# Shaping a nanobody against HPr

Our target is the phosphocarrier protein HPr from Bacillota: MIQFQVTVMVEGGLHARPAALLVNRAAQSQSKITLNKGDKQADGRSILGIMTLGVSQGDSLTVRVEGSDEEHVAEVIQQMFSHSL

We start from this nanobody: QVQLVESGGGLVQTGDSLRLSCAASGRSISDYTLGWFRQAPGKERELVAAISWTGNITYYADFAKGRFTISRDNAKNMLYLRMSSLKPEDTAVYYCAAREATPTFRPRLEYDYWGQGTQVTVSS

Structure prediction before any mutation:
């Protein structure tokens, strides 16, 4: 399992469009992706779960990636948060 | 030429917590990916946890996730492993290890520098 923190840079937080980008990337992976904001947790394949986290611009999230492709998926997710999210 | 020395091992009971420390010397750890490995009697040495050179990415083996926390302090040249909810299966010699950092975090590559190890024994 790989774990890292990201900062949400997208204006409006993880609303429908950014959440859908994460869900689509998770669907392409062989890894389980979990997002935490403090005590709140969401499955990376659940668009409702991600949106319910209540993430605003500038918030920090903990990302956990676990699976056979976890090293590659972790790198891709970090790049998504650096450029698109 | 980095030198690594582990400490903080000992005899504890099931359910206890323990903090391992790794002191580095000769060079700053700021250029290294760091890891904790363990080896139980009759078993192969296995990766427990690893941490990137900046500390922003961590790896945990399945048996360690949720129970163990790896951290580093580059200013003090220290690596740590906080172990909680210890089980008899965690009984092993624990090693601190270092390798040159890579642009992409690769925790499972071979490590070049090793400490001598510290014994952790968890009784029932």
């Amino acid at each position: 399992m790989i774990q890292f923190q990201v900062t949400v840079m997208v204006e409006g937080g993880l609303h429908a469009r950014p959440a859908a980008l994460l869900v689509n990337r998770a669907a392409q992976s062989q890894s389980k992706i979990t997002l935490n904001k403090g005590d709140k947790q969401a499955d990376g394949r659940s668009i409702l779960g991600i949106m319910t986290l209540g993430v605003s611009q500038g918030d920090s999230l903990t990302v956990r990636v676990e699976g056979s492709d976890e090293e590659h998926v972790a790198e891709v997710i970090q790049q998504m948060f650096s450029h698109s999210l | 030429q980095v030198q690594l020395v582990e400490s903080g091992g000992g005899l504890v009971q099931t359910g206890d917590s323990l903090r391992l420390s790794c002191a580095a010397s000769g060079r700053s750890i700021s250029d290294y990916t760091l890891g904790w490995f363990r080896q139980a009697p009759g078993k192969e040495r296995e990766l427990v946890a690893a941490i990137s050179w900046t500390g922003n990415i961590t790896y945990y083996a399945d048996f360690a996730k949720g129970r163990f926390t790896i951290s580093r302090d580059n200013a003090k040249n220290m690596l740590y492993l906080r172990m909680s909810s210890l089980k008899p299966e965690d009984t092993a010699v624990y090693y601190c290890a270092a390798r040159e950092a890579t642009p992409t975090f690769r925790p499972r590559l071979e490590y070049d520098y090793w400490g001598q190890g510290t014994q952790v024994t968890v009784s029932s």

The site has two parts. The target's strands contribute M1, I2, Q3, F4, Q5 and E66, and its helical surface contributes E70, E71, A74, E75 and Q78. Both chains are numbered sequentially, so the nanobody does not follow an antibody numbering scheme.

Nothing here is measured in a lab: every structure and every outcome is computed. We compare each variant with the parent, meaning the best design up to that point.

## The CDR2 and CDR3 loops

We begin in the binder's CDR2, with Y to F at position 59, and the variant is predicted to bind more weakly. Chemically, all that goes is a hydroxyl group. But neither the starting nanobody nor this variant can be placed reliably on HPr, so we have no contacts to explain the difference.

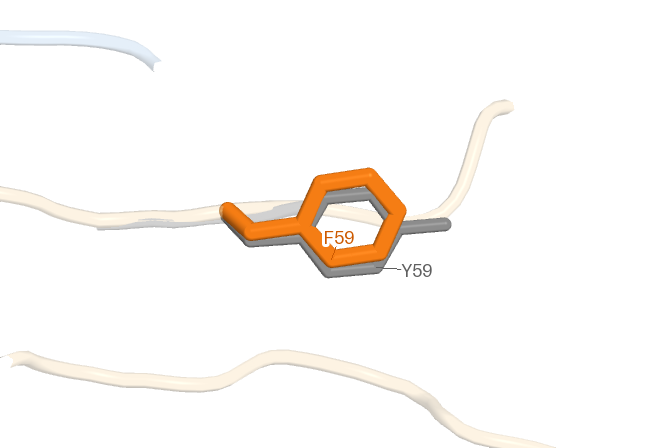
Y to F at binder position 59, with the parent overlaid on the variant and no target residue near enough to draw; in the close-ups, the old side chain is gray, the new one orange and target residues blue. Each close-up shows one of several predicted models, with close polar atoms joined by dashes; the text goes by what most predictions agree on, which may be fewer bonds.

In the same loop, W to D at position 53 also weakens predicted binding. A large aromatic side chain gives way to a small acidic one. With the placement uncertain before and after, we cannot say whether size or charge matters.

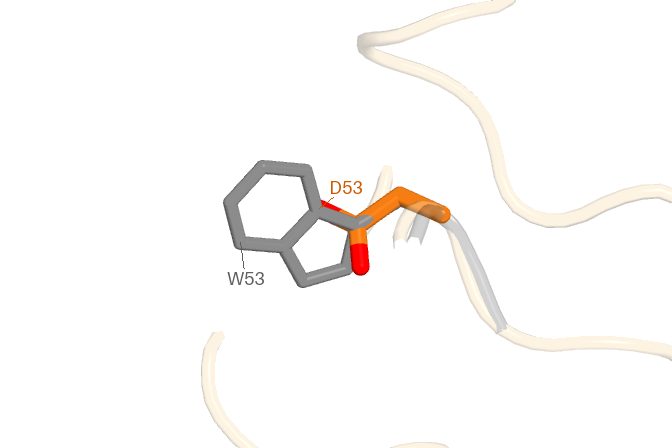
W to D at binder position 53, with the parent overlaid on the variant and no target residue within drawing range.

Back at position 59, we change Y to M, and binding is expected to be weaker. Methionine keeps some hydrophobic character while trading the flat ring for a flexible chain. The complex remains too poorly defined to interpret.

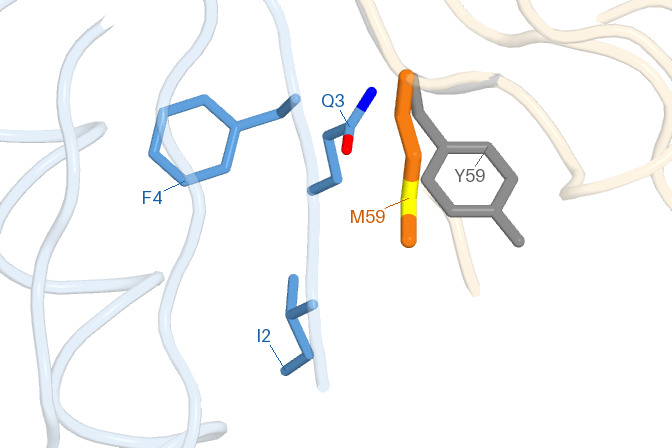
Y to M at binder position 59, with the parent overlaid on the variant, beside target I2, Q3 and F4.

Over in CDR3, R to N at position 108 gives a variant predicted to bind more weakly. Giving up a positive charge could be costly against a site with so many glutamates, although without a trustworthy structure that is only a guess.

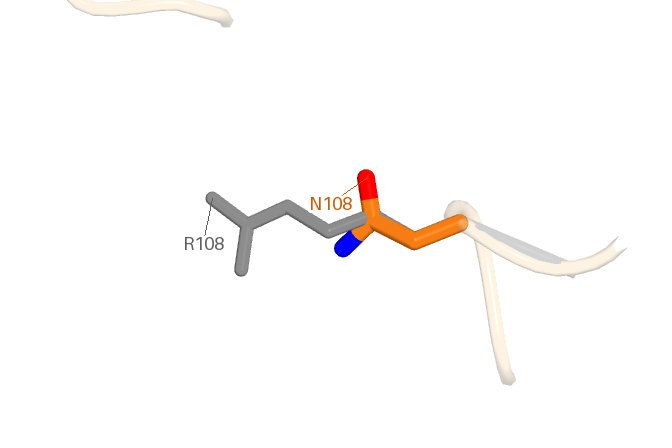
R to N at binder position 108, with the parent overlaid on the variant and no target residue close enough to show.

What about Y to K at position 59 in CDR2? Predicted binding is again weaker. Adding a positive charge here does not settle the nanobody onto the target, and there are no dependable contacts to tell us why.

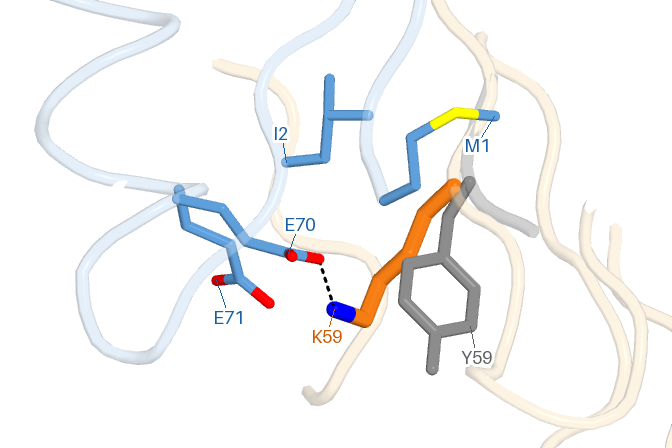
Y to K at binder position 59, with target M1, I2, E70 and E71.

With R to Y at position 106 in CDR3, the nanobody is modelled as binding more weakly. This removes another positive charge, now in exchange for an aromatic ring. The docking is still uncertain, so the cause stays open.

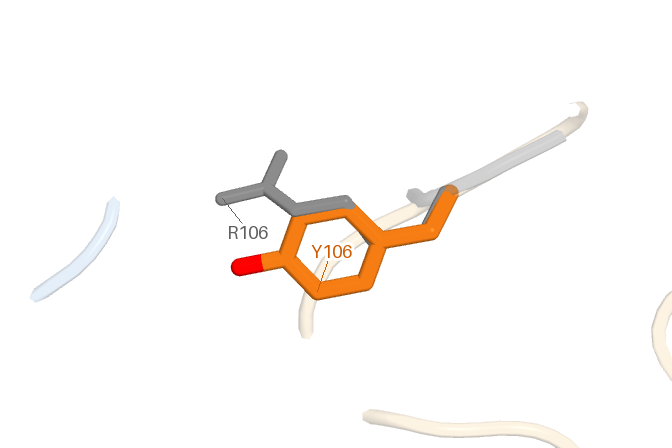
R to Y at binder position 106, with the parent overlaid on the variant and no target residue near enough to appear.

Further along CDR3, we change E to P at position 110. This variant is predicted to bind more tightly, and it becomes the parent. We now have a complex defined well enough to read, yet P110 makes no consistent contact with HPr, so its effect is probably indirect. Proline restricts the backbone and may hold the loop in a useful shape. Losing the glutamate may also ease repulsion from the acidic site. This change does both at once, and we cannot separate them.

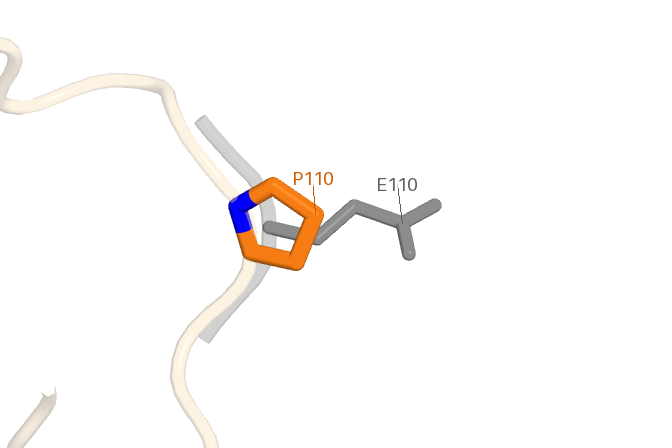
E to P at binder position 110, with no target residue close enough to draw.

## CDR2 along the target's strand

Changing T to Q at position 58 leaves predicted binding about the same, so the parent keeps its threonine. The binder's T58 forms a backbone-to-backbone hydrogen bond with target Q3, the kind that pairs neighbouring strands, and its side chain also bonds to the Q3 backbone. Glutamine preserves the pairing and makes its own hydrogen bond to Q3. One polar contact seems simply to replace another.

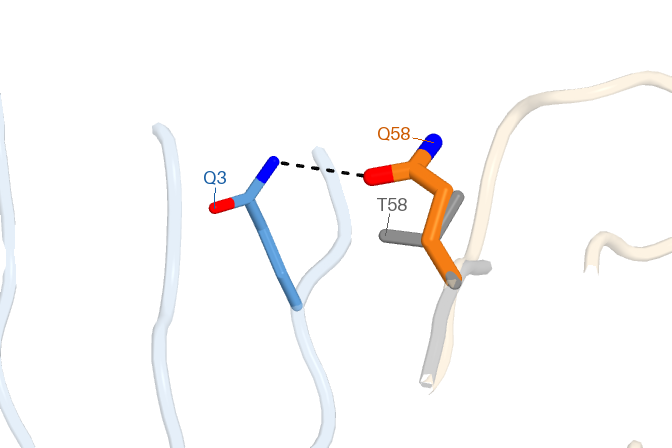
T to Q at binder position 58, beside target Q3.

Next door, I to M at position 57 is predicted to tighten binding, and we carry it forward. Isoleucine rests against target F4 and Q78. Methionine keeps both and, in this model, reaches A74 as well, while the binder's Y59 gains a contact with target I2. A plausible reading is that the longer, unbranched side chain fits better where strand meets helix, letting the neighbouring part of CDR2 settle closer.

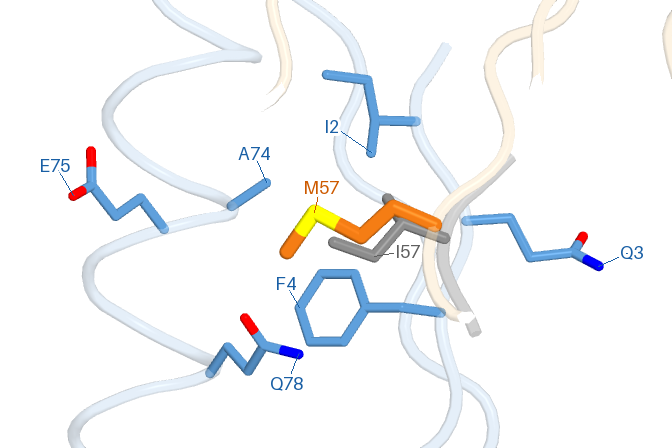
I to M at binder position 57, among target I2, Q3, F4, A74, E75 and Q78.

With M57 in place, we return to T to Q at position 58. This time the variant is expected to bind more tightly, and it takes over as the parent. The contacts change just as they did before: the backbone pairing with target Q3 stays, and glutamine's hydrogen bond replaces threonine's. They therefore do not explain the different outcome. Perhaps M57 shifts the loop subtly; in any case, a change that looks neutral in one parent can deserve another look in the next.

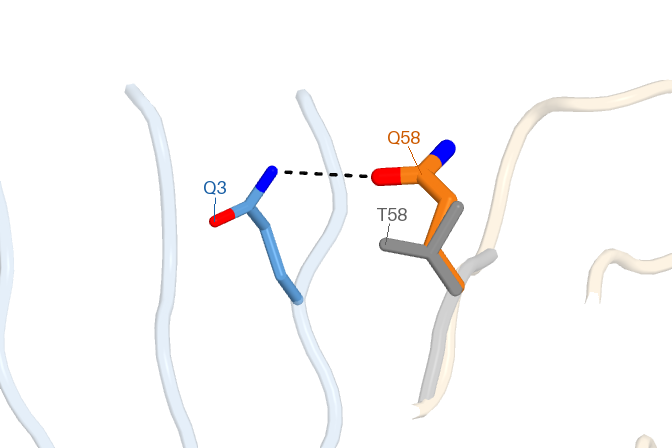
T to Q at binder position 58 in the parent carrying M57, next to target Q3.

Now take M to Y at position 57, which is predicted to bind more weakly. Both side chains lie against target F4 and Q78, so the identity of the partners tells us little. A bulky, rigid ring may adapt to this spot less well than methionine does.

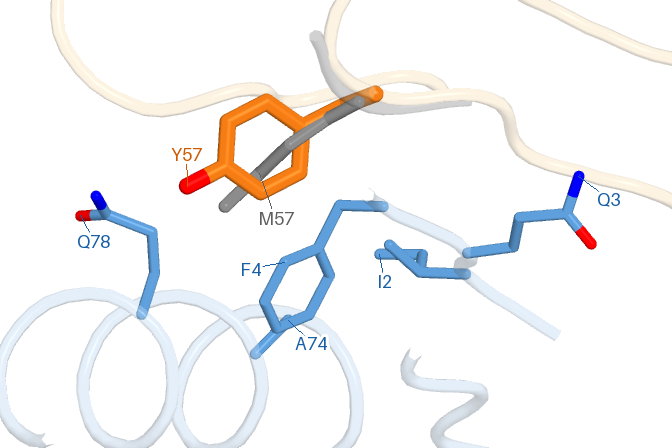
M to Y at binder position 57, with target I2, Q3, F4, A74 and Q78.

On this parent, Y to F at position 59 makes little difference to predicted binding, and we keep the tyrosine. Y59 sits against target I2, whereas phenylalanine only brushes M1, I2 and E70. The same change was unfavorable in the starting nanobody, but in this better-defined complex the hydroxyl appears dispensable.

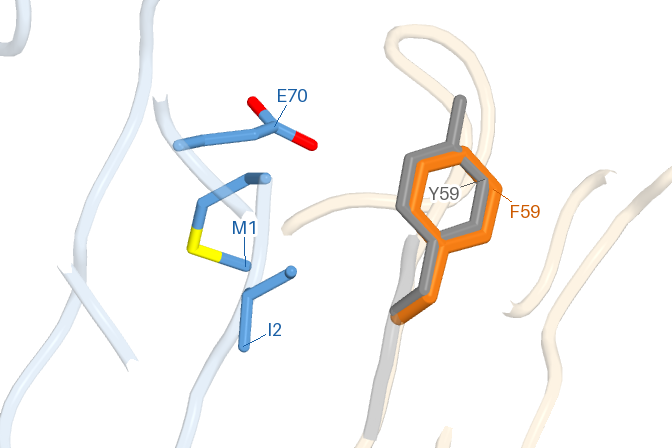
Y to F at binder position 59, near target M1, I2 and E70.

For Q to L at position 58, predicted binding is essentially unchanged, and Q58 stays. Leucine retains the backbone bond with target Q3 and leans against that residue in place of the side-chain hydrogen bond. Elsewhere, the binder's M57 loses its contact with Q78, Y59 its contact with I2, and T104 its hydrogen bond to E75. The new packing may offset those losses. Notice that T, Q and L all keep the backbone pairing, which suggests it is the constant at this position.

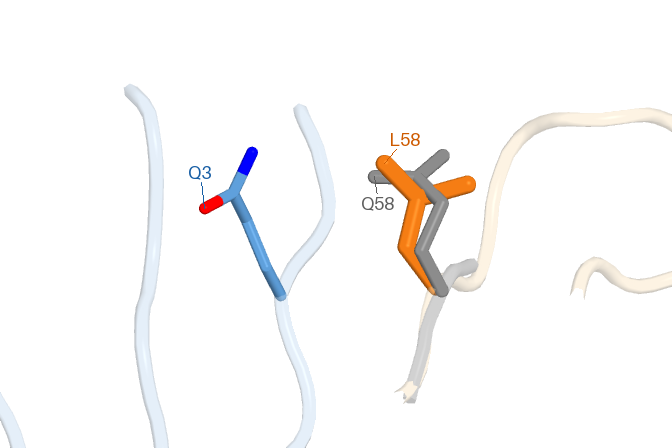
Q to L at binder position 58, alongside target Q3.

When we change Y to D at position 59, the variant is predicted to bind far more weakly. Tyrosine lay against target I2; with aspartate, the nanobody no longer has a reliable placement at all. The likely problem is twofold: a short, charged side chain is a poor partner for isoleucine, and it brings negative charge near the target's E70.

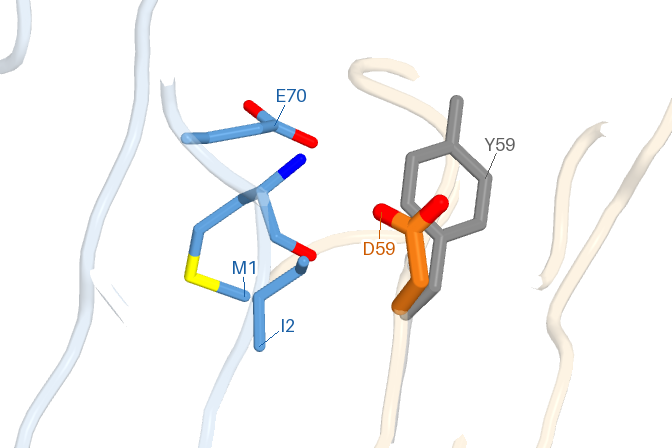
Y to D at binder position 59, with the variant overlaid on the parent's complex, near target M1, I2 and E70.

M to N at position 57 weakens predicted binding. Asparagine forms a hydrogen bond with target Q78, and the binder's N56 gains one to the backbone of target Q5, but methionine's packing against F4 and Q78 is gone. The new hydrogen bonds apparently do not make up for it. Polar groups can bond just as well with water, whereas covering a hydrophobic ring such as F4 is usually favorable.

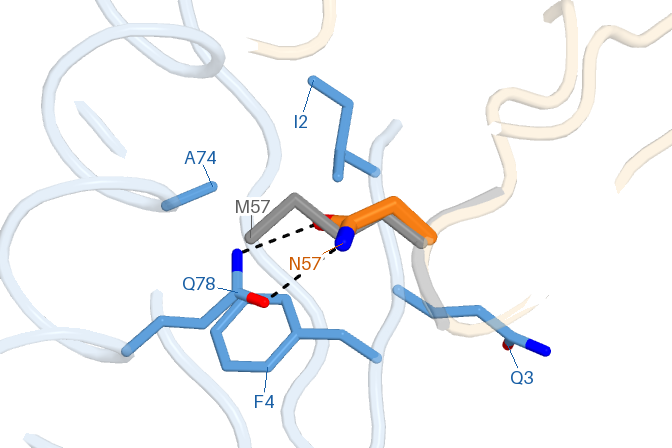
M to N at binder position 57, surrounded by target I2, Q3, F4, A74 and Q78.

## CDR3 at the target's helix

In CDR3, P to A at position 107 yields a variant expected to bind more weakly. Proline presses against target E71. Alanine offers a backbone hydrogen bond to that residue instead, and the binder's neighbouring R108 loses its salt bridge to E71. We can infer that the proline both supplies surface and holds the loop so that the arginine meets its partner.

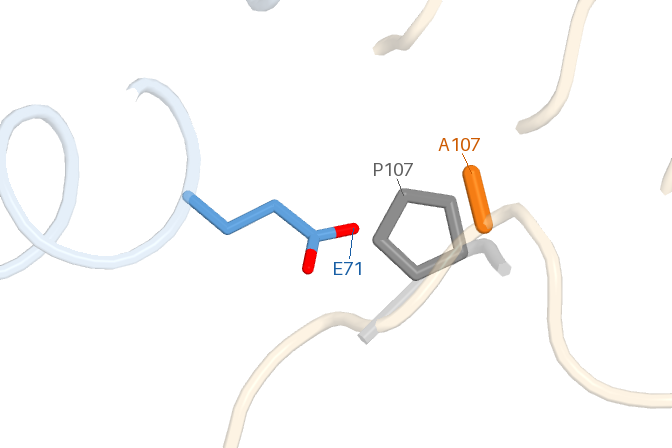
P to A at binder position 107, beside target E71.

## The interface as a whole

The best design overall carries three changes: E to P at position 110, I to M at position 57 and T to Q at position 58. It is predicted to bind far more tightly than the starting nanobody, although its modelled interface earns only moderate confidence.

Here is its sequence: QVQLVESGGGLVQTGDSLRLSCAASGRSISDYTLGWFRQAPGKERELVAAISWTGNMQYYADFAKGRFTISRDNAKNMLYLRMSSLKPEDTAVYYCAAREATPTFRPRLPYDYWGQGTQVTVSS

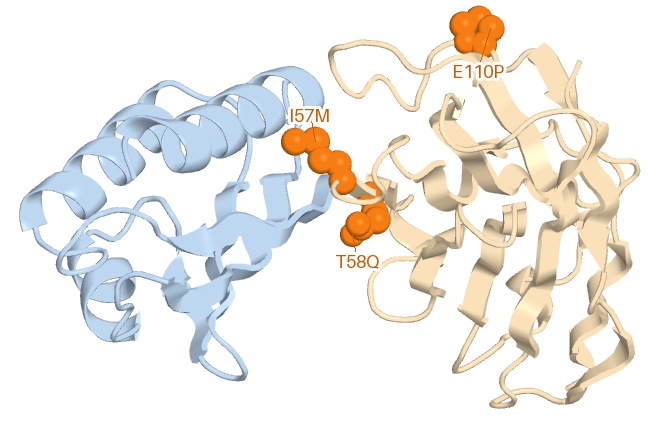
The whole final complex, with the target pale blue, the binder pale orange and the side chains that differ from the start shown as orange spheres.

So what does HPr want from a binder? Along its strand, the predictions favor backbone pairing, from binder Q58 to target Q3 and from framework Y60 to target M1. At position 58, glutamine and leucine do about equally well. Position 57 favors a flexible, hydrophobic side chain against F4 and Q78, with methionine ahead of isoleucine, tyrosine and asparagine. Position 59 favors an aromatic ring beside I2.

The acidic part of the site is met by positive charge. Binder R106 forms a salt bridge with target E71, R108 with E70 and E71, and framework K65 with E66, while T104 hydrogen-bonds to E75. Prolines are favored at position 107, against E71, and at position 110, without steady contact. The binder's D62 remains close to the like-charged target E66, a possible liability that no variant tests.

Above all, the predictions argue against aspartate at position 59. They also disfavor a bulky ring or a small polar side chain at 57, and replacing the CDR3 prolines or arginines, though the arginine changes are tried only before the complex is well defined.